# Binder mutations against dihydrofolate reductase

A tyrosine on one helix of the target, dihydrofolate reductase from Bacillota, is the meeting point for histidine, phenylalanine and leucine side chains from a 67-residue minibinder.

Target sequence: MERKVILYLAMSLDGFIADKNGGVGWMDLANNGEAFEGDYGYAAFSAEVDTVLMGMTTYRQITQELSPGAWPYVGMECQVFTHGAPPPDANAVFTSEDPAEAVHRLKARSGRNIWVCGGAQLARRMMALDLIDVYQLTVMPVILGGGVRLFPPEGPALPLRLTRHTVCNGVVELVYVRRDAPPPV

Starting binder: PTKEELAEKFKVLFKEYNIPEEHHPVILRVFDREAAKIDISTFDDAEQLALFDKVYAKFGIQLKFRN

Computed backbone of the complex, before any changes:
């Protein structure tokens, strides 16, 4: 079975993944009023993934702000794209490899799916190179009004086909593939 | 309960709900942040379970929020 490159992240209804300061504190604006049992599908998704790709800005955000001392991608190979030489980290591999070459190499090995975690720069680069197989996007019930866009405002149109949707607690998950992708078996 | 007591109750709940051990530290980090925003000292059992559900949901959704 071919490994899939999955863009898996949340965006506001109006397409932003971070506020004007690059922060994700706007997550607290999402539905705080209703009781909910579950993890918004994370356990099921993470079970199908063995590799996570991220940019250096995202790596620093995770290790310094969001989850210091508690690496969330345990059991996954993590590739961090950077031109620098940061201190070694047992949780991550730092690479200056072009994302297209990295994806080609990863898809040549057997394994589970590949998670494109973010941020916007890496996601946009991978979309521009047509490297995303699955757009698994969570739409938060928030109009953010500004910040970091997931989709560039003047990028080419890309027709998609909806394969799945889930609504939980006012949060909508949409799963798309490219429209020219082969239908599932 | 104290923050420490409630954290220990959460660890029991992790086992009851079969939550993978690799997730426990990140969930407890989320608990620390959420518990800092509120006064948990008077929470009864139902309020404690509601906080667990909120923390676990926040753990799952926050992993989708990156810049």
């Amino acid at each position: 079975m071919e490994r899939k490159v999955i863009l898996y992240l949340a965006m506001s209804l109006d397409g932003f993944i971070a506020d004007k300061n690059g922060g994700v504190g706007w997550m607290d604006l999402a539905n705080n009023g209703e009781a909910f049992e579950g993890d918004y599908g994370y356990a099921a998704f993470s079970a199908e993934v063995d590799t996570v790709l991220m940019g250096m800005t995202t790596y620093r955000q995770i290790t310094q702000e969001l989850s210091p001392g508690a690496w969330p991608y345990v059991g996954m190979e993590c590739q961090v794209f950077t031109h620098g030489a940061p201190p070694p980290d047992a949780n991550a591999v730092f690479t200056s490899e072009d994302p297209a070459e990295a994806v080609h190499r990863l898809k040549a090995r057997s394994g589970r799916n590949i998670w494109v975690c973010g941020g916007a720069q890496l996601a946009r680069r991978m979309m521009a190179l047509d490297l995303i197989d699955v757009y698994q996007l969570t739409v938060m019930p928030v109009i953010l009004g500004g910040g970091v866009r997931l989709f560039p405002p003047e990028g080419p149109a890309l027709p998609l086909r909806l394969t799945r949707h889930t609504v939980c607690n006012g949060v909508v998950e949409l799963v798309y593939v490219r429209r020219d992708a082969p239908p599932p078996v | 309960p104290t923050k420490e007591e409630l954290a220990e109750k959460f660890k029991v709940l992790f086992k009851e709900y079969n939550i993978p051990e690799e997730h426990h530290p990140v969930i407890l980090r989320v608990f620390d942040r959420e518990a800092a925003k509120i006064d948990i000292s008077t929470f009864d059992d139902a309020e404690q379970l509601a906080l667990f559900d909120k923390v676990y949901a926040k753990f799952g959704i926050q992993l989708k929020f990156r810049n």

All structures and outcomes here are computational, not measured, with effects on binding judged by a structure prediction model's rating of the interface. Mutations are always in the binder, and each variant is made from and compared with the running best, initially the starting design.

## Variant 1

Problem: Binder Asn67 touches target Gly22 and Gln61, forming hydrogen bonds with both and with Ala120. What does N67Q do?

Solution: It ranks about the same and is not kept. Glutamine loses the bond to Gly22 but reaches target Thr57, possibly an even trade.

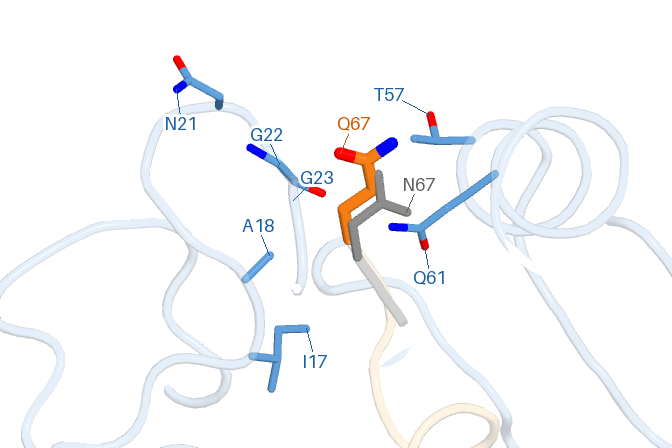
N67Q, with the old side chain gray, the new one orange, and target residues including Gly22, Thr57 and Gln61 blue. Each close-up shows one of several predicted models, with close polar atoms joined by dashes; some don't hold up in repeat predictions, and the text doesn't count them.

## Variant 2

Problem: Binder Arg33 hydrogen-bonds to the backbone of target Leu66, while Ala57 rests against target Phe36 and Tyr40. How do R33M and A57F fare together?

Solution: Predicted affinity decreases, and both are dropped. The binder cannot be placed reliably. Methionine cannot donate arginine's hydrogen bond, and phenylalanine may crowd alanine's site, so either could be responsible.

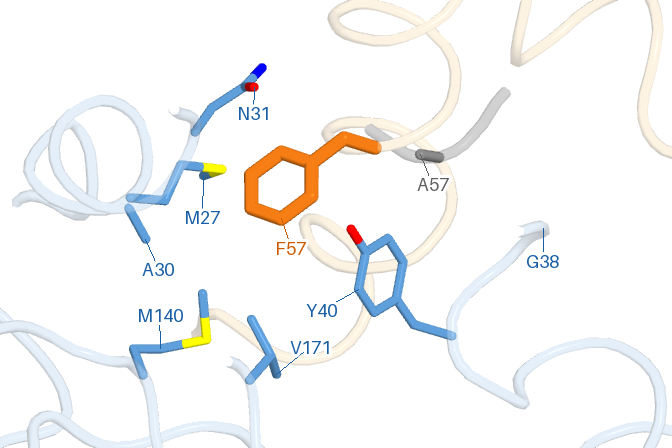
A57F near target Gly38, Tyr40 and Met140.

## Variant 3

Problem: Binder Lys64 lies along target Tyr8, Leu9 and Ala10, hydrogen-bonds to Ala10, Tyr40 and Thr138, and forms a salt bridge with Glu173. Binder Asn67 touches target Gly22 and Gln61. What follows from K64F with N67F?

Solution: The variant ranks far worse and is discarded. No dependable binding geometry emerges. One or both rings may be too bulky for these partly polar sites.

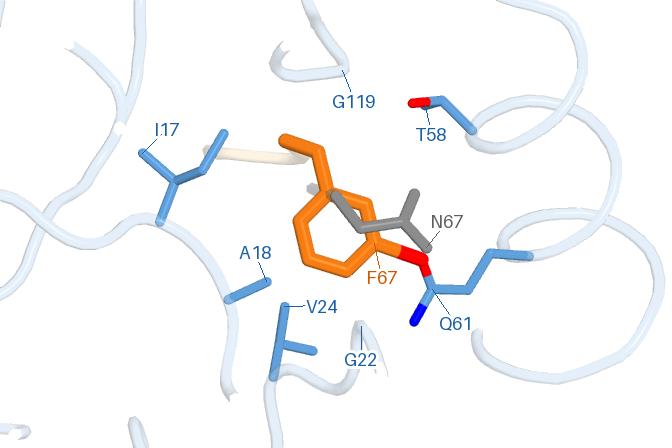
N67F beside target Gly22, Thr58 and Gln61.

## Variant 4

Problem: Binder Arg29 hydrogen-bonds to the backbone of target Pro68, and Lys64 pairs with target Glu173. What is the effect of R29E with K64E?

Solution: The pair is computed to be strongly unfavorable, so the start remains the running best. The binder's placement is uncertain, but glutamate at 64 would plausibly repel Glu173, and at 29 it cannot donate a hydrogen bond to a backbone carbonyl.

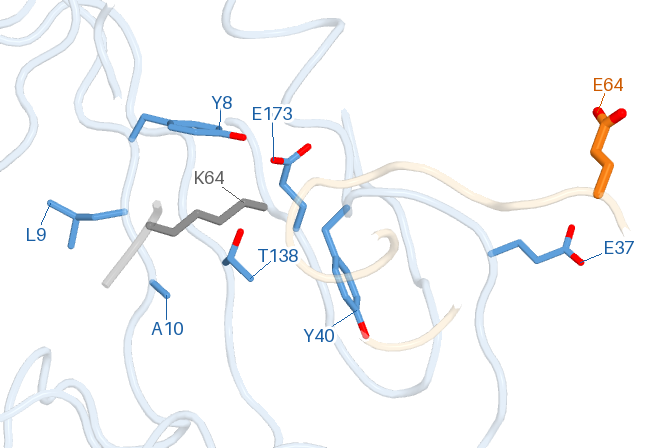
K64E, overlaid on the earlier design's pose, near target Tyr8, Thr138 and Glu173.

## Variant 5

Problem: Binder Phe59 and Leu63 both contact target Tyr42, and Leu63 also meets target Pro72. How does F59I with L63Y compare?

Solution: Predicted affinity decreases sharply, and neither mutation is kept. The model offers no trustworthy contacts. Losing the ring at 59 or adding one at 63 could upset the fit around Tyr42.

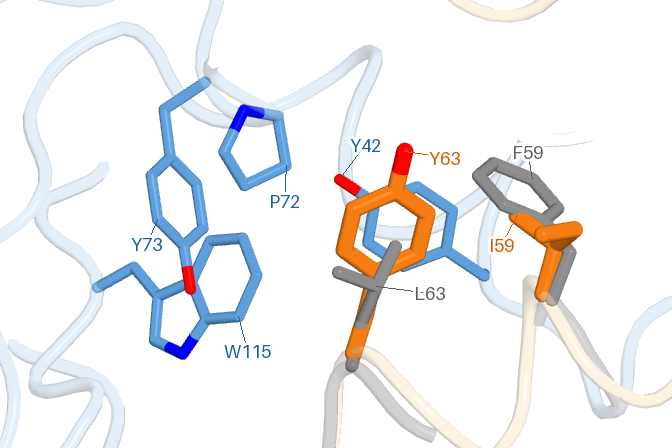
L63Y and F59I around target Tyr42, Pro72 and Trp115.

## Variant 6

Problem: Binder Leu63 sits against target Tyr42 and Pro72. What does L63Q do alone?

Solution: It ranks far better and becomes the running best. Glutamine keeps the Tyr42 contact and gives up Pro72. Elsewhere, binder Gln62 gains a hydrogen bond to the backbone of target Leu66, while binder Arg29 and Arg66 settle against target Pro68 and Leu9, respectively. A flexible polar side chain may suit this spot and let its neighbors seat better.

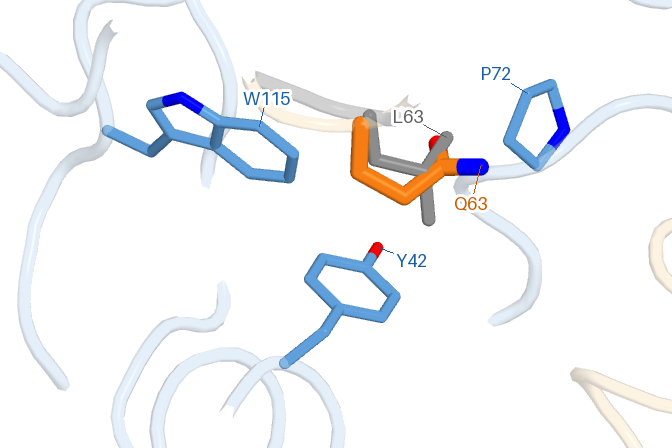
L63Q beside target Tyr42, Pro72 and Trp115.

## Variant 7

Problem: Binder Phe59 leans on target Tyr42, while Gln62 touches target Met27 and Leu66, bonding to the latter's backbone. What comes of F59L with Q62N?

Solution: The combination is computed to be highly unfavorable and is set aside. Its binding mode is unresolved. Although both mutations are conservative, leucine lacks an aromatic face for Tyr42, and asparagine may be too short to reach Leu66.

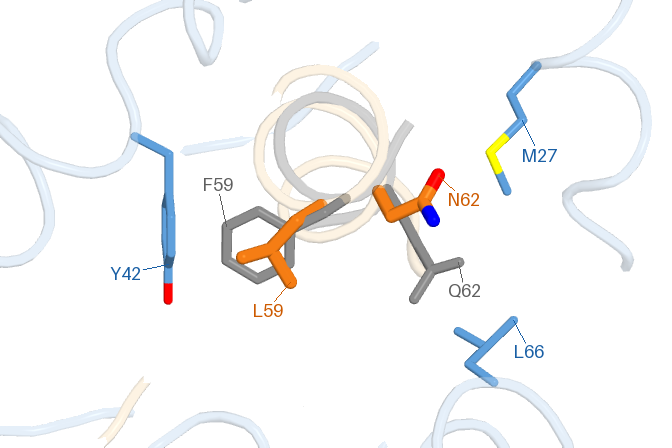
Q62N and F59L with target Met27, Tyr42 and Leu66.

## Variant 8

Problem: Binder Ile61 nestles against target Tyr40 and Met140. How does I61L fare?

Solution: Predicted affinity is essentially unchanged, so isoleucine stays. Leucine keeps both partners and adds target Met27, while a few contacts elsewhere lapse. This hydrophobic patch seems to accept either branching pattern.

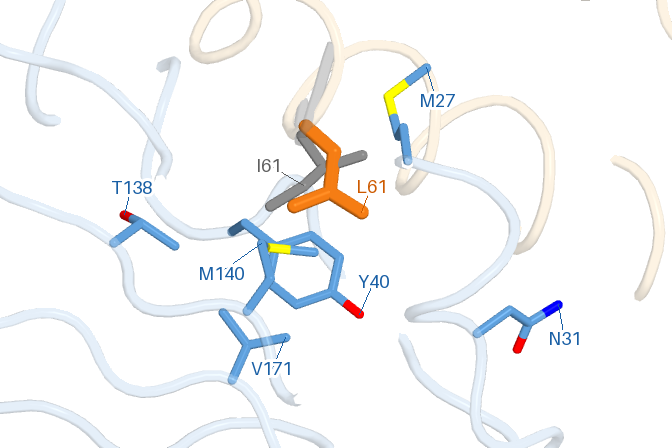
I61L among target Met27, Tyr40 and Met140.

## Variant 9

Problem: Binder Val26 contacts target Ala70 and Pro72, and Phe65 contacts target Ala10, Val24, Trp26, Met27 and Met140. What do V26S and F65Y do together?

Solution: The variant ranks far worse and is dropped. Serine only grazes valine's partners, tyrosine retains phenylalanine's, and binder Gln62 loses its bond to target Leu66. Both mutations bring a hydroxyl to largely nonpolar surfaces, where shedding water may be costly.

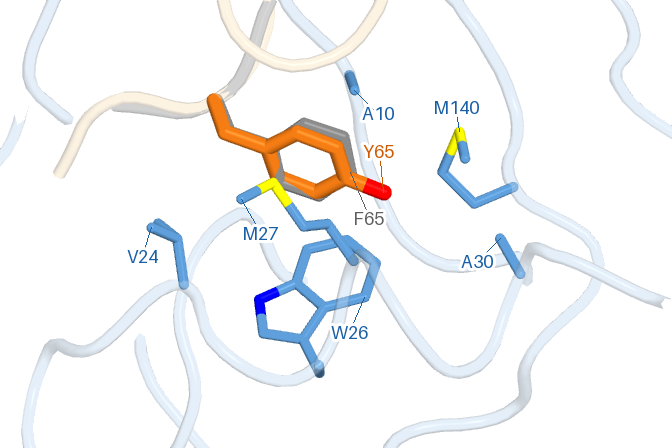
F65Y among target Val24, Trp26, Met27 and Met140.

## Variant 10

Problem: Binder Gly60 makes only faint contact with target Asp39 and Tyr42, while Ile61 meets target Tyr40 and Met140. What follows from G60I with I61W?

Solution: Predicted affinity decreases greatly, and the running best stands. Both new side chains touch more of the target, including Phe36, but binder Glu22 loses target Val74, and binder His23 loses target Ala43 and Ser46. Added bulk on the binder's third helix may shift its second helix out of place.

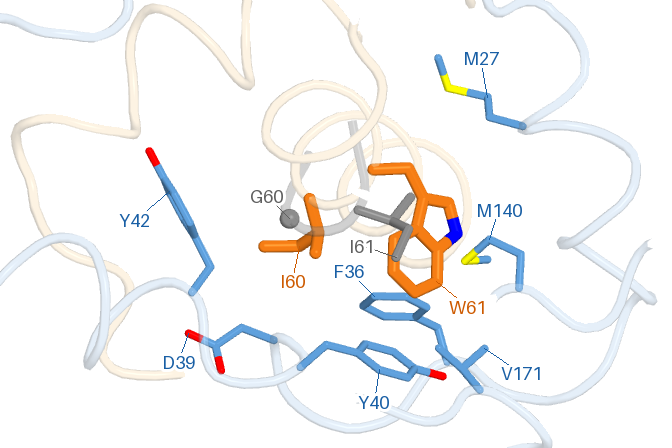
I61W and G60I near target Phe36, Tyr40, Tyr42 and Met140.

## Variant 11

Problem: On the binder's second helix, Glu22 touches target Val74 and Arg29 touches target Pro68. How does E22N with R29N compare?

Solution: It ranks better, and both mutations join the running best. Asn22 hydrogen-bonds to the backbone of Val74, and Asn29 to that of Pro68 while touching target Ala70. Binder Gln63 also gains a bond to target Tyr73. Short amides appear well matched to this loop's backbone, although neither mutation can be credited alone.

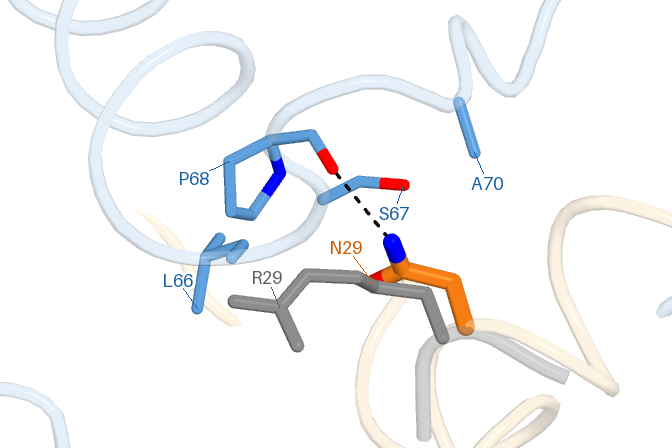
R29N beside target Leu66, Ser67, Pro68 and Ala70.

## Variant 12

Problem: Phe65, in the binder's tail, rests on target Ala10, Val24, Trp26, Met27 and Met140. What is the effect of F65M?

Solution: It is computed to be roughly neutral, and phenylalanine stays. Methionine holds on to Val24, Trp26 and Met27 but loses the others. Hydrophobic character may matter more here than a ring.

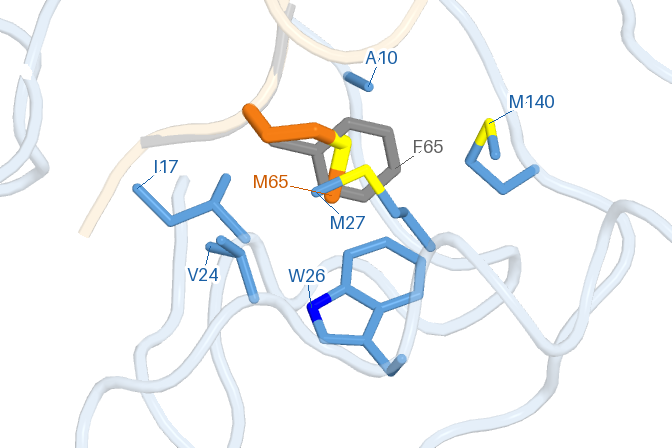
F65M near target Val24, Trp26 and Met27.

## Variant 13

Problem: Tyr17, on the binder's first helix, has no consistent target partner. Arg66, in the tail, contacts target Thr58, Ile62 and Cys117 and hydrogen-bonds to Tyr73. What comes of Y17R with R66G?

Solution: Predicted affinity increases, making this the running best. Arg17 forms a salt bridge with target Glu37, whereas Gly66 scarcely brushes the target. The gain could reflect the new charge pair, a less constrained tail, or both.

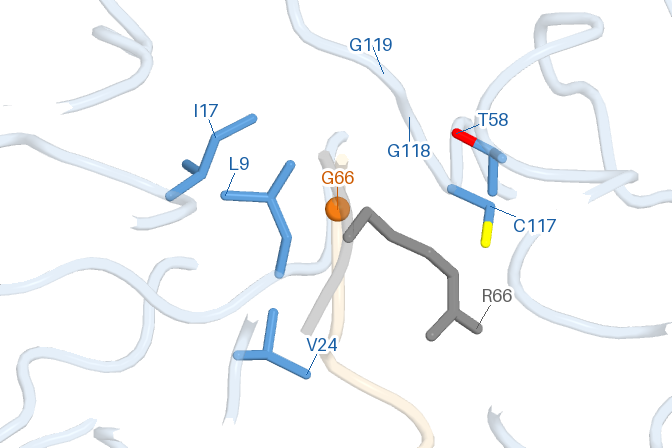
R66G near target Leu9, Thr58, Cys117 and Gly118.

## Variant 14

Problem: Binder Tyr56 lies on target Gly38 and Asp39, hydrogen-bonding to the latter. Binder Lys64 bonds to target Ala10, Tyr40, Thr138 and Glu173. How do Y56M and K64W fare together?

Solution: The pair ranks far worse and is discarded. Methionine hardly reaches tyrosine's partners. Tryptophan adds contact with target Met27 and Met140 but loses all of lysine's polar bonds, including the backbone pairing with Ala10. Its bulk may displace the binder's main chain, though the lost Asp39 bond could also matter.

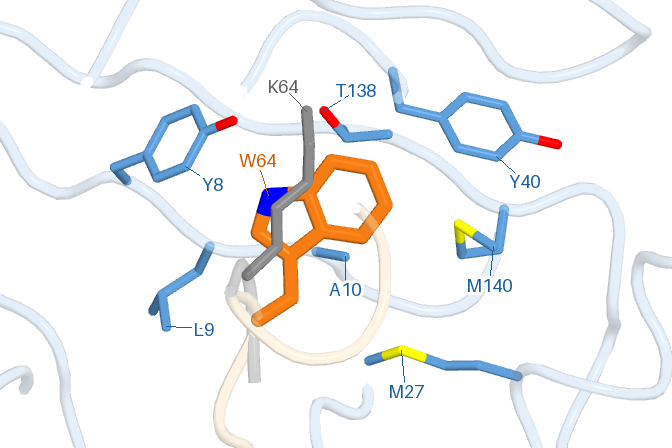
K64W among target Tyr8, Ala10, Met27 and Met140.

## Variant 15

Problem: Binder Lys64 runs along target Tyr8, Leu9 and Ala10, with side-chain bonds to Tyr40, Thr138 and Glu173. What does K64T do alone?

Solution: Predicted affinity holds about level, and lysine is retained. Threonine gives up those side-chain bonds but preserves the strand contacts and the backbone hydrogen bond to Ala10. This suggests that fitting against the strand matters more than the salt bridge.

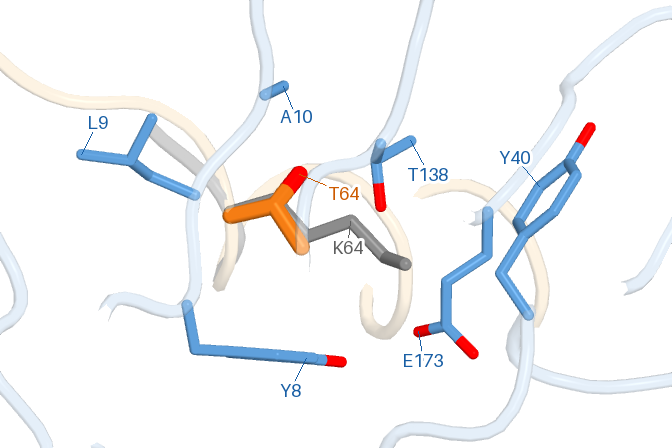
K64T near target Tyr8, Leu9, Ala10 and Glu173.

## What the predictions favor

The overall best is variant 13, which carries Y17R, E22N, R29N, L63Q and R66G and ranks far better than the start.

Final binder: PTKEELAEKFKVLFKERNIPENHHPVILNVFDREAAKIDISTFDDAEQLALFDKVYAKFGIQQKFGN

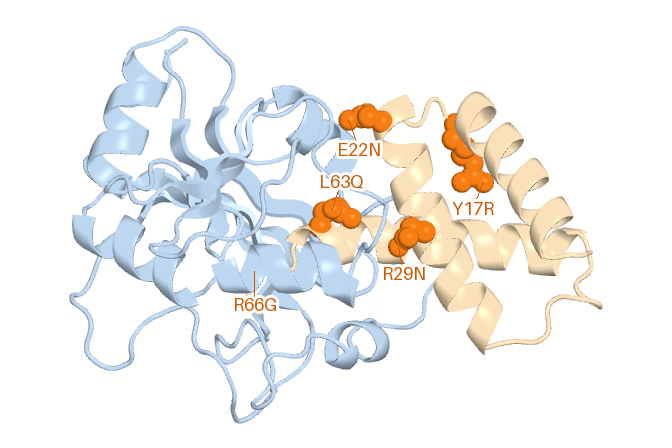
The final complex, with the target pale blue, the binder pale orange, and side chains that differ from the start as orange spheres.

The binder's third helix carries much of the modelled interface. The clearest preference is for glutamine over leucine at 63, beside target Tyr42. The predictions also favor asparagines at 22 and 29 facing the target's loop backbone, and arginine at 17, near target Glu37, combined with glycine at 66. Each of these pairs is supported only as a pair.

Binder position 61 accepts isoleucine or leucine, and 65 accepts phenylalanine or methionine, so both appear suited to hydrophobic side chains. Position 64 accepts lysine or threonine, each preserving the backbone bond to target Ala10.

The cautions all come from double mutations, so individual blame is uncertain. The predictions favor keeping binder Val26, Arg33, Tyr56, Phe59 and Gln62, and avoiding added bulk at 57, 60 and 61, tyrosine at 63 or 65, and aromatic or acidic side chains at 64.